Biochemist: The target is proteasome assembly chaperone 3 from Mucorales: MASTDEQVQFPLTNKQAACDIDGVHTEVLVTGFADKIFIVVTQFGRIGSLIRTTVDIAPHLATNPSSVPTTSQFLFGESSGPQSDLYMLYASSIAQAVAAMNPHEKRPILLGIALKPLDEMAEQRKVFNKVIDKVMACPVW

The starting antibody Fv, numbered sequentially along each chain, is: VH: QITLKESGPTLVKPTQTLTLTCTFSGFSVDDFLRAVSWIRQPPGKALEWLALIISNGLTANNPSLKSRLTVTKDTSKNQVVLTMTNMDPVDTATYYCARRIIGQIKTYWGQGTLVTVSS VL: DIQMTQSPSSLSTSVGDRVTITCRASQGIKKYLAWYQQKPGKAPKLLIYEASKLQSGVASRFSGSGSGTDFTFTISSLQPEDVATYFCQQFNNFSMTFGQGTKLEIK

Here is the predicted structure of the unmutated complex.
């Protein structure tokens, strides 16, 4: 007898981290689904903008997987202005870092991102580097 | 002192491919958050954004011209290159490169180069 | 896709007069708008960024205001050297959108 109670739901791989960056509480959640990787980076306790990013060339076929071309699209949230442009840079850089770590990873990346706006490039660089490091410390790829 | 200079042919025949180079001084094409845009202006008309490349290699193209445009960077020469295929007389314009820092709105423009497309 | 509507398309006025140019975005862009001056044969020159911030080296007679969808550029007292075309510019997903321009002349 085949039991319907034996429907195995494959476990989602879920990893999370939190840190303070210059006194701002920052949360990172990374969830691996069968068909996508979902990443949330937030300093406001919410998703903010949602960006879908795919690699244009299979990373294992690229000359340099860490600089593979990517395509990103806003799915919802504010898509104009300098903060939205910065979020696109996060999305592409995360996709490239994932490709560098696993050149056979092909799932699209959904990035939910909400960060405090910053005026100074040195502060933006610090936050960018720390956020990328935290995301890459939560691999599901 | 940050400067940008466009260079390339001033005359192109219809159907030919245009290649323009933007050369930078005072910053590297690979500096964090640096983005370079290409913009054109037909004589007497409004400015039109063409494409962008960021220090991480991300590019974006004007959707109406996407199939004709390629933007690349050459770190060793500190340059950004625009390639535009299948030129037509309507593409006659002054072509500018411009630089900004991602996360900021402020933009720094080159001097521009006039490209004439005629048979 | 955000459209920028700029008015007037041309303006003729006298030295010493106050000049007002407006720009309207088809959707909210907060304060992410810049104003440029362009003289014939020259590259655009940035005057105002973030709607109201004066670029270094730009005369204080130039100012900007507004947020959201409605923006205003003002020359408090027109000078002969201000004869040029003026236009607004905004960002959207790395793209740039420009107003059609206002040609400013002296009578």
């Amino acid at each position: 007898m085949a039991s319907t109670d034996e429907q195995v739901q494959f476990p989602l791989t879920n990893k999370q981290a939190a840190c303070d960056i210059d006194g701002v509480h920052t949360e990172v959640l990374v969830t691996g689904f069968a068909d996508k990787i979902f990443i949330v980076v937030t300093q406001f306790g919410r998703i903010g903008s949602l960006i879908r990013t795919t690699v244009d060339i299979a990373p294992h076929l690229a000359t340099n997987p860490s600089s593979v071309p990517t395509t990103s699209q806003f799915l919802f949230g504010e898509s104009s202005g300098p903060q939205s442009d910065l979020y696109m840079l996060y999305a592409s850089s995360i996709a490239q870092a994932v490709a560098a770590m696993n050149p056979h990873e092909k799932r699209p990346i959904l990035l939910g991102i909400a960060l405090k706006p910053l005026d100074e490039m040195a502060e933006q660089r610090k936050v960018f580097n720390k956020v990328i490091d935290k995301v890459m410390a939560c691999p599901v790829w | 002192q940050i400067t940008l200079k466009e260079s390339g042919p001033t005359l192109v025949k219809p159907t030919q491919t245009l290649t323009l180079t933007c050369t930078f001084s005072g910053f590297s094409v690979d500096d964090f958050l640096r983005a370079v845009s290409w913009i054109r202006q037909p004589p007497g008309k409004a400015l039109e954004w063409l494409a962008l490349i960021i220090s991480n290699g991300l590019t974006a193209n004007n959707p109406s011209l996407k199939s004709r445009l390629t933007v690349t960077k050459d770190t060793s020469k500190n340059q950004v290159v625009l390639t535009m295929t299948n030129m037509d007389p309507v593409d006659t314009a002054t072509y500018y490169c411009a630089r900004r820092i991602i996360g900021q709105i402020k933009t720094y423009w080159g001097q521009g180069t006039l490209v004439t497309v005629s048979s | 896709d955000i459209q920028m509507t700029q008015s007037p398309s041309s303006l003729s006025t006298s030295v010493g007069d106050r000049v007002t140019i407006t720009c309207r975005a088809s959707q909210g862009i907060k304060k992410y708008l810049a104003w440029y001056q362009q003289k014939p044969g020259k590259a655009p020159k940035l005057l105002i960024y973030e709607a109201s911030k004066l670029q270094s080296g730009v005369a204080s007679r130039f100012s900007g205001s507004g947020s959201g969808t409605d923006f205003t550029f003002t020359i408090s007292s027109l000078q002969p050297e201000d004869v040029a075309t003026y236009f607004c510019q905004q960002f959207n997903n790395f793209s740039m959108t420009f107003g059609q321009g206002t040609k400013l002349e002296i009578k």

Structural biologist: All structures and binding outcomes here are computed predictions rather than measurements.

Biochemist: What does heavy p.Ile101Leu do?

Structural biologist: It is predicted to be harmful. Heavy Ile101, in CDR-H3, rests against target Met121. Leucine is similarly hydrophobic but branches differently. The variant cannot be placed reliably on the target, so there are no contacts to explain the loss.

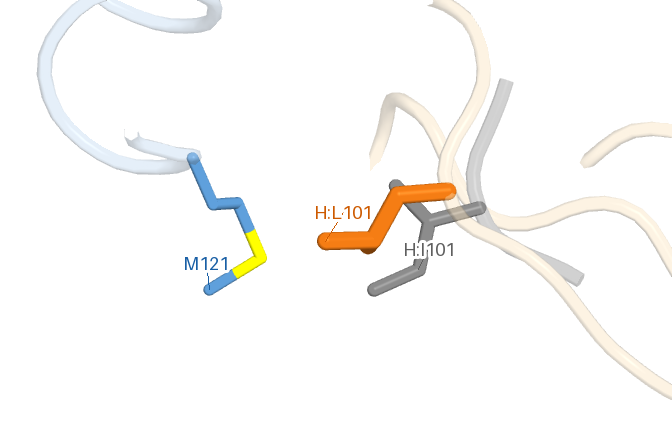
Heavy p.Ile101Leu near target Met121, with the old side chain gray, the new one orange and target residues blue. Dashes in these pictures mark polar contacts in a single prediction; some don't hold up in repeat predictions, and the text doesn't count them.

Biochemist: And heavy p.Phe32Lys, in CDR-H1?

Structural biologist: Predicted affinity is far higher, making this the running best. Phenylalanine lies against target Arg125 and Phe128. Lysine keeps only Phe128, which heavy Leu33 now reaches too, while light Asn92 leaves target Ser80. Perhaps the rigid ring keeps the loop from settling against this helix.

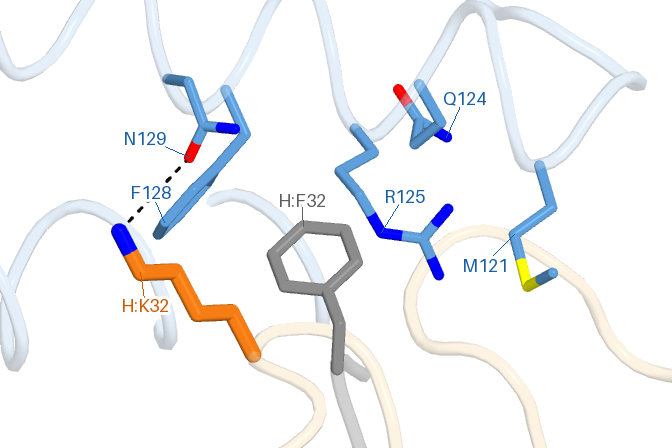
Heavy p.Phe32Lys beside target Arg125 and Phe128.

Biochemist: From there, what about heavy p.Lys32Ala with heavy p.Ile54Ala?

Structural biologist: The pair is computed to be favorable and carries forward. Heavy Ala32 still touches target Phe128, and its backbone hydrogen-bonds to target Arg125. Heavy Asp31, Leu33 and Asn56 add contacts with target Arg125, Leu86 and Gln96, respectively. Heavy position 54, in CDR-H2, only grazes target Leu89 either way. Smaller side chains may allow a closer fit, but neither mutation can be credited alone.

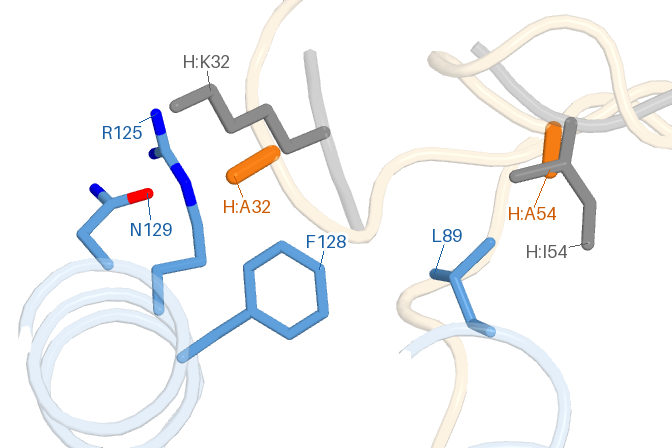
Heavy p.Lys32Ala and p.Ile54Ala with target Leu89, Arg125 and Phe128.

Biochemist: How does heavy p.Gln104Arg fare with light p.Tyr32Phe?

Structural biologist: That variant is predicted to bind far more weakly. In CDR-H3, arginine keeps glutamine's hydrogen bond to the target Asp119 backbone and also leans on that residue. In CDR-L1, either ring covers target Gly81 and Pro82. Heavy Ala32 loses its bond to target Arg125, but the contacts hardly explain so large a drop.

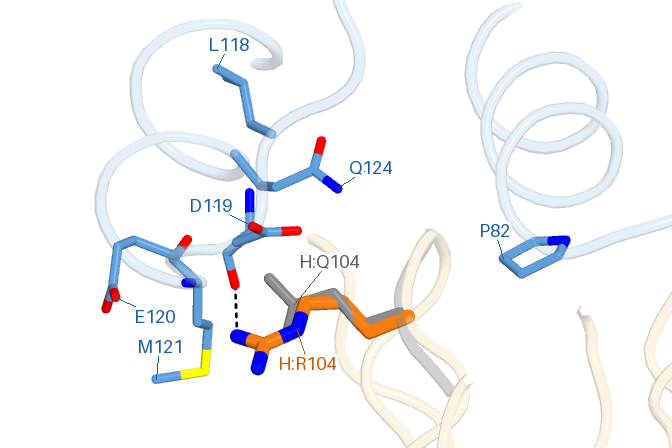
Heavy p.Gln104Arg near target Asp119 and Gln124.

Biochemist: What happens with heavy p.Ala32Ser?

Structural biologist: It is predicted to be harmless but no improvement, so alanine stays. Serine preserves the contacts with target Arg125 and Phe128 and adds a hydrogen bond to target Asn129. The salt bridge from heavy Arg100 to target Asp85 disappears, possibly cancelling that gain.

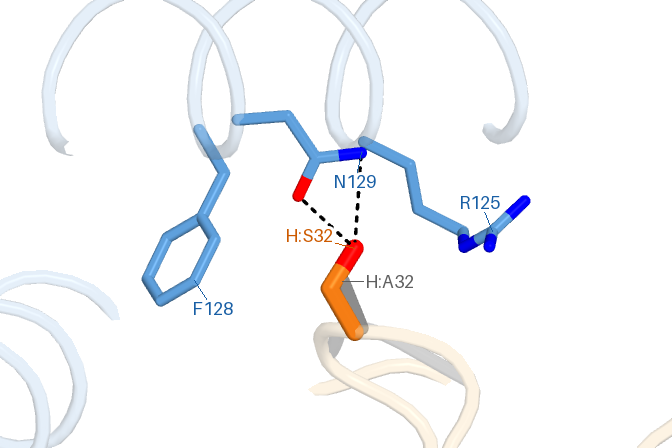
Heavy p.Ala32Ser with target Arg125, Phe128 and Asn129.

Biochemist: And next door, heavy p.Asp31Trp?

Structural biologist: Predicted affinity is lower. Aspartate forms a salt bridge with target Arg125, whereas tryptophan finds no lasting partner. Heavy Ala32 also loses its bond to that arginine. A negative charge seems more useful here than a large ring.

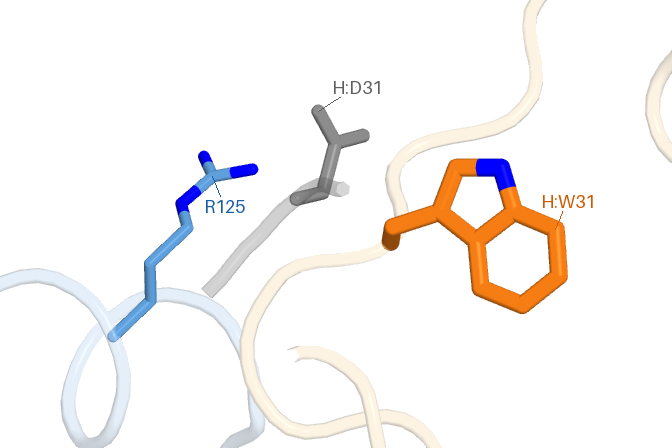
Heavy p.Asp31Trp near target Arg125.

Biochemist: What about heavy p.Gly103Gln, in CDR-H3?

Structural biologist: It is computed to be strongly unfavorable. Glycine just brushes target Pro82, Leu86 and Gln124. Glutamine presses against Pro82 and hydrogen-bonds to target Gln83 and Gln124, but heavy Asp31 and Ala32 lose contacts with target Arg125, and heavy Asn56 loses a bond to target Gln96. Accommodating a side chain here may disturb the other loops.

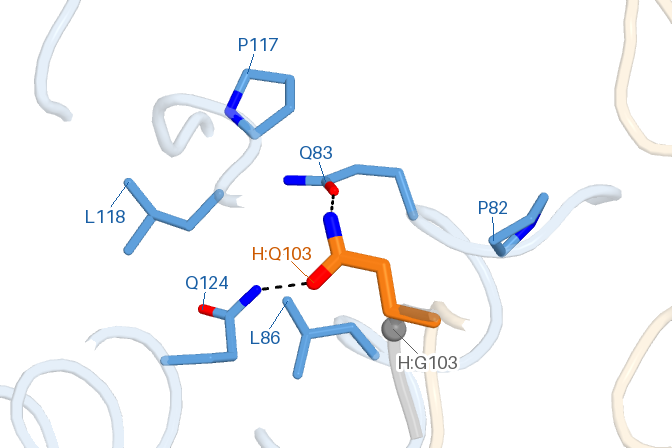
Heavy p.Gly103Gln among target Pro82, Gln83, Leu86 and Gln124.

Biochemist: Suppose heavy p.Asn56Ile comes with light p.Lys30His?

Structural biologist: Together they are predicted to be harmful. Heavy Asn56, in CDR-H2, hydrogen-bonds to Ser92, Ser93 and Gln96 on a target helix; isoleucine lacks the amide and holds no stable contact. At light position 30, a salt bridge to target Glu78 becomes a hydrogen bond with some packing. Either loss of polar pairing could matter.

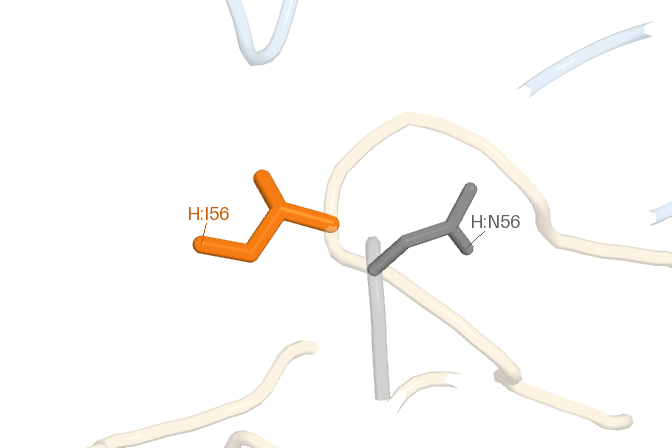
Heavy p.Asn56Ile, with the old binder overlaid on the new pose and no target residue close enough to draw.

Biochemist: What does heavy p.Leu58Val do?

Structural biologist: Predicted affinity is about unchanged, and leucine stays. This CDR-H2 leucine skims target Met88 and Ser92, while valine meets target Leu89. Heavy Ile101 gains contact with target Arg125, but heavy Arg100 loses its salt bridge and heavy Asn56 a hydrogen bond, suggesting an even trade.

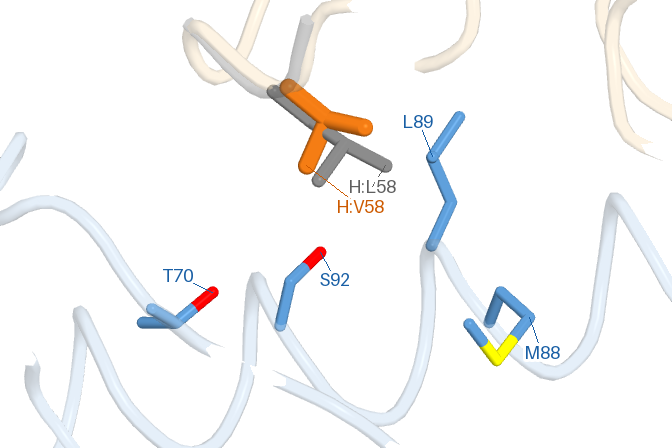
Heavy p.Leu58Val near target Met88, Leu89 and Ser92.

Biochemist: How about heavy p.Gln104Met with light p.Tyr32Glu?

Structural biologist: Much weaker binding is predicted. Methionine lies along target Asp119, Glu120 and Met121 but gives up the hydrogen bond to the Asp119 backbone. Glutamate still meets target Gly81 and Pro82, where a charge may suit less well than a ring. Heavy Ala32 also loses its hold on target Arg125 and Phe128. The two mutations' effects cannot be separated.

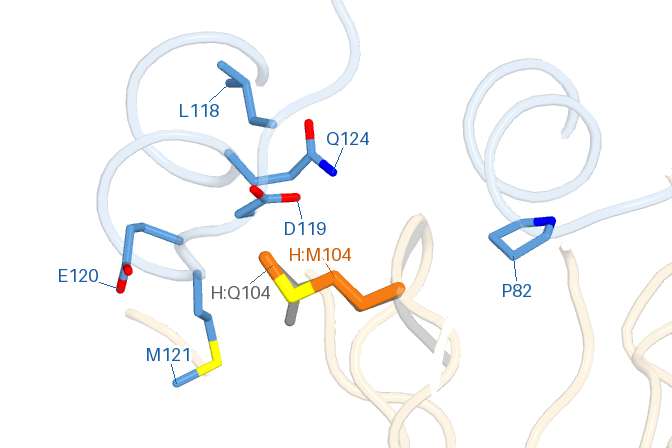
Heavy p.Gln104Met alongside target Asp119, Glu120 and Met121.

Biochemist: And heavy p.Ala35Ile with light p.Asn93Val?

Structural biologist: This combination is computed to be highly unfavorable. Heavy Ala35, in CDR-H1, has no consistent target contact, and light Asn93, in CDR-L3, only grazes target Ser79, Ser80 and Asp85. No dependable binding arrangement emerges for the variant, so the cause remains open.

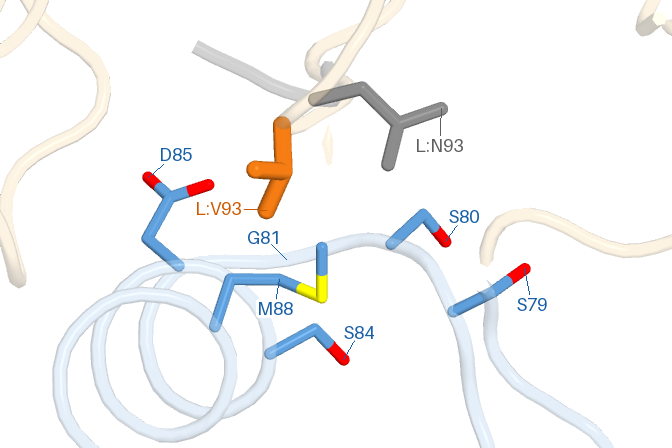
Light p.Asn93Val near target Ser79, Ser80 and Asp85.

Biochemist: What about heavy p.Ala32Leu with light p.Asn93Leu?

Structural biologist: This variant is predicted to bind more tightly and becomes the running best. Heavy Leu32 keeps alanine's contacts and adds packing against target Arg125. Light Leu93 goes beyond asparagine's glancing touch, nestling against target Phe74 and Ser79 and bonding through its backbone to target Asp85. The heavy Gly103 backbone also gains a bond to target Gln124. Added nonpolar contact plausibly helps, though each leucine's share is unknown.

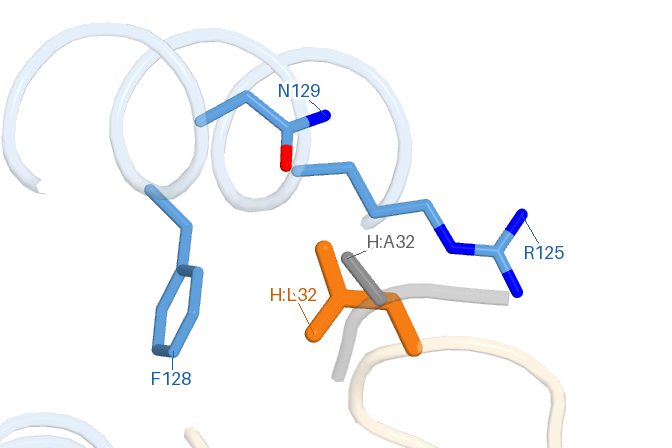
Heavy p.Ala32Leu beside target Arg125 and Phe128.

Biochemist: On that background, what do heavy p.Leu32Pro and heavy p.Gly103Met do?

Structural biologist: They are predicted to be very harmful. Proline, which restricts the backbone, loses leucine's contacts with target Arg125 and Phe128. Methionine trades glycine's backbone bond for packing against target Leu86, Met121, Gln124, Arg125 and Phe128. The antibody shifts, and heavy Asn56 loses contacts with target Leu89 and Gln96. Either mutation could drive that movement.

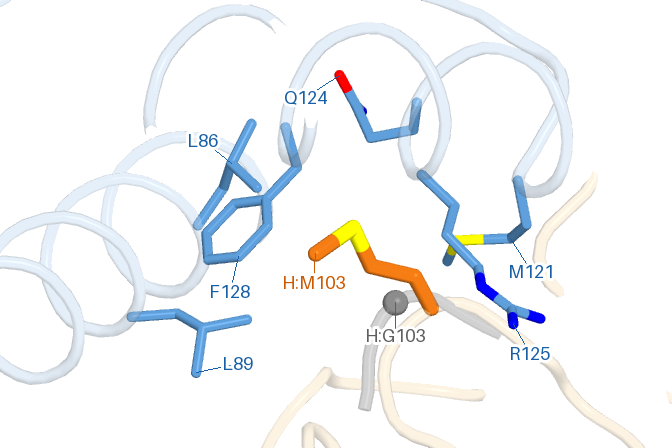
Heavy p.Gly103Met near target Leu86, Met121, Gln124 and Phe128, with the old binder overlaid on the new pose.

Biochemist: And heavy p.Gly103Gln alone, on this running best?

Structural biologist: Predicted affinity is again far lower. Glycine's backbone bond to target Gln124 goes, and glutamine merely brushes target Pro82, Leu118 and Gln124. Heavy Gln104 loses its own bond to that target glutamine, and heavy Asn56 loses bonds to target Ser92 and Gln96. The same outcome on both backgrounds suggests that glycine's size or flexibility matters.

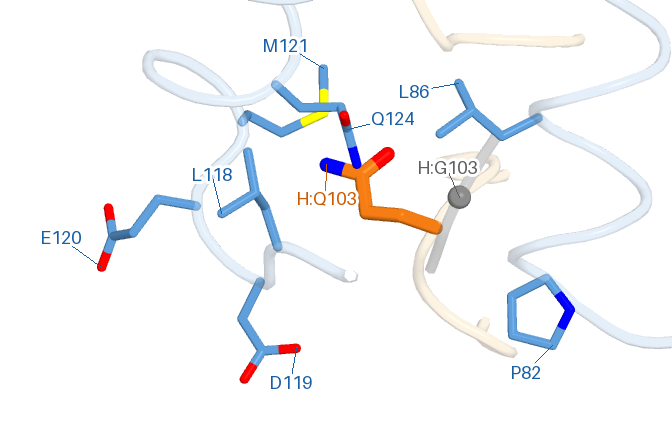
Heavy p.Gly103Gln near target Pro82, Leu118 and Gln124.

Biochemist: How does heavy p.Leu32His fare with heavy p.Gln104Arg?

Structural biologist: The pair is computed to be markedly unfavorable, far below the running best. Histidine still touches target Arg125 but loses the backbone bond and the contact with target Phe128. Arginine loses glutamine's bonds to target Asp119 and Gln124, and the heavy Gly103 bond goes too. Both sites may contribute.

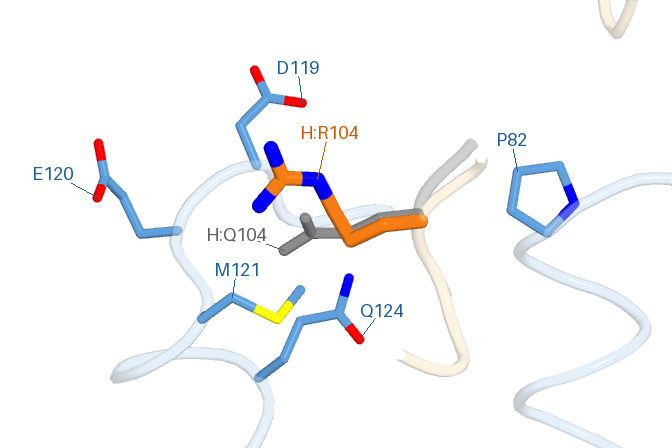
Heavy p.Gln104Arg with target Pro82, Asp119, Met121 and Gln124.

Biochemist: Which variant is best overall?

Structural biologist: The one carrying heavy p.Phe32Leu, heavy p.Ile54Ala and light p.Asn93Leu relative to the start. Its predicted affinity is far higher than the starting antibody's, and its interface is modelled with confidence: VH: QITLKESGPTLVKPTQTLTLTCTFSGFSVDDLLRAVSWIRQPPGKALEWLALIASNGLTANNPSLKSRLTVTKDTSKNQVVLTMTNMDPVDTATYYCARRIIGQIKTYWGQGTLVTVSS VL: DIQMTQSPSSLSTSVGDRVTITCRASQGIKKYLAWYQQKPGKAPKLLIYEASKLQSGVASRFSGSGSGTDFTFTISSLQPEDVATYFCQQFNLFSMTFGQGTKLEIK

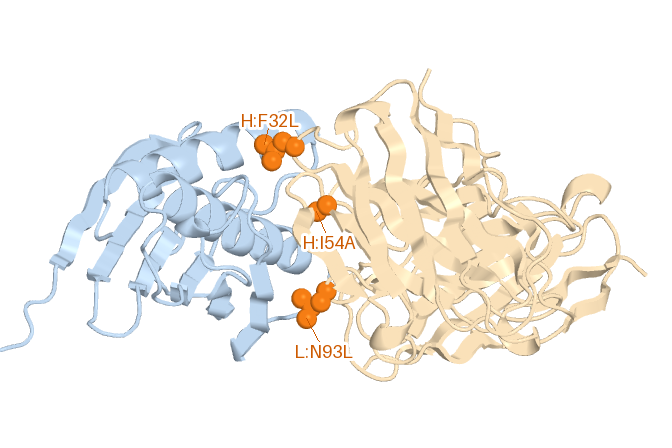
The final complex, with the target pale blue, the binder pale orange and side chains that differ from the start as orange spheres.

Biochemist: So what does this target want from a binder?

Structural biologist: At target Arg125 and Phe128, the predictions favor a nonaromatic residue such as leucine at heavy position 32, flanked by acidic heavy Asp31 and hydrophobic heavy Leu33. They favor amides for hydrogen bonding: heavy Asn56 for target Ser92, Ser93 and Gln96, and heavy Gln104 for target Asp119 and Gln124, with glycine at heavy position 103.

Nonpolar contact comes from heavy Ile101 on target Met121, heavy Ile102 on target Leu86 and Leu89, and light Tyr32, Leu93 and Phe94 on target Pro82, Phe74 and Met88, respectively. Positively charged heavy Arg100 and light Lys30 pair with target Asp85 and Glu78.

In the heavy chain, the predictions argue against phenylalanine at 32, tryptophan at 31, leucine at 101 and long side chains at 103. Replacing heavy Asn56, heavy Gln104 or light Tyr32 also looks risky, though that evidence comes only from paired mutations.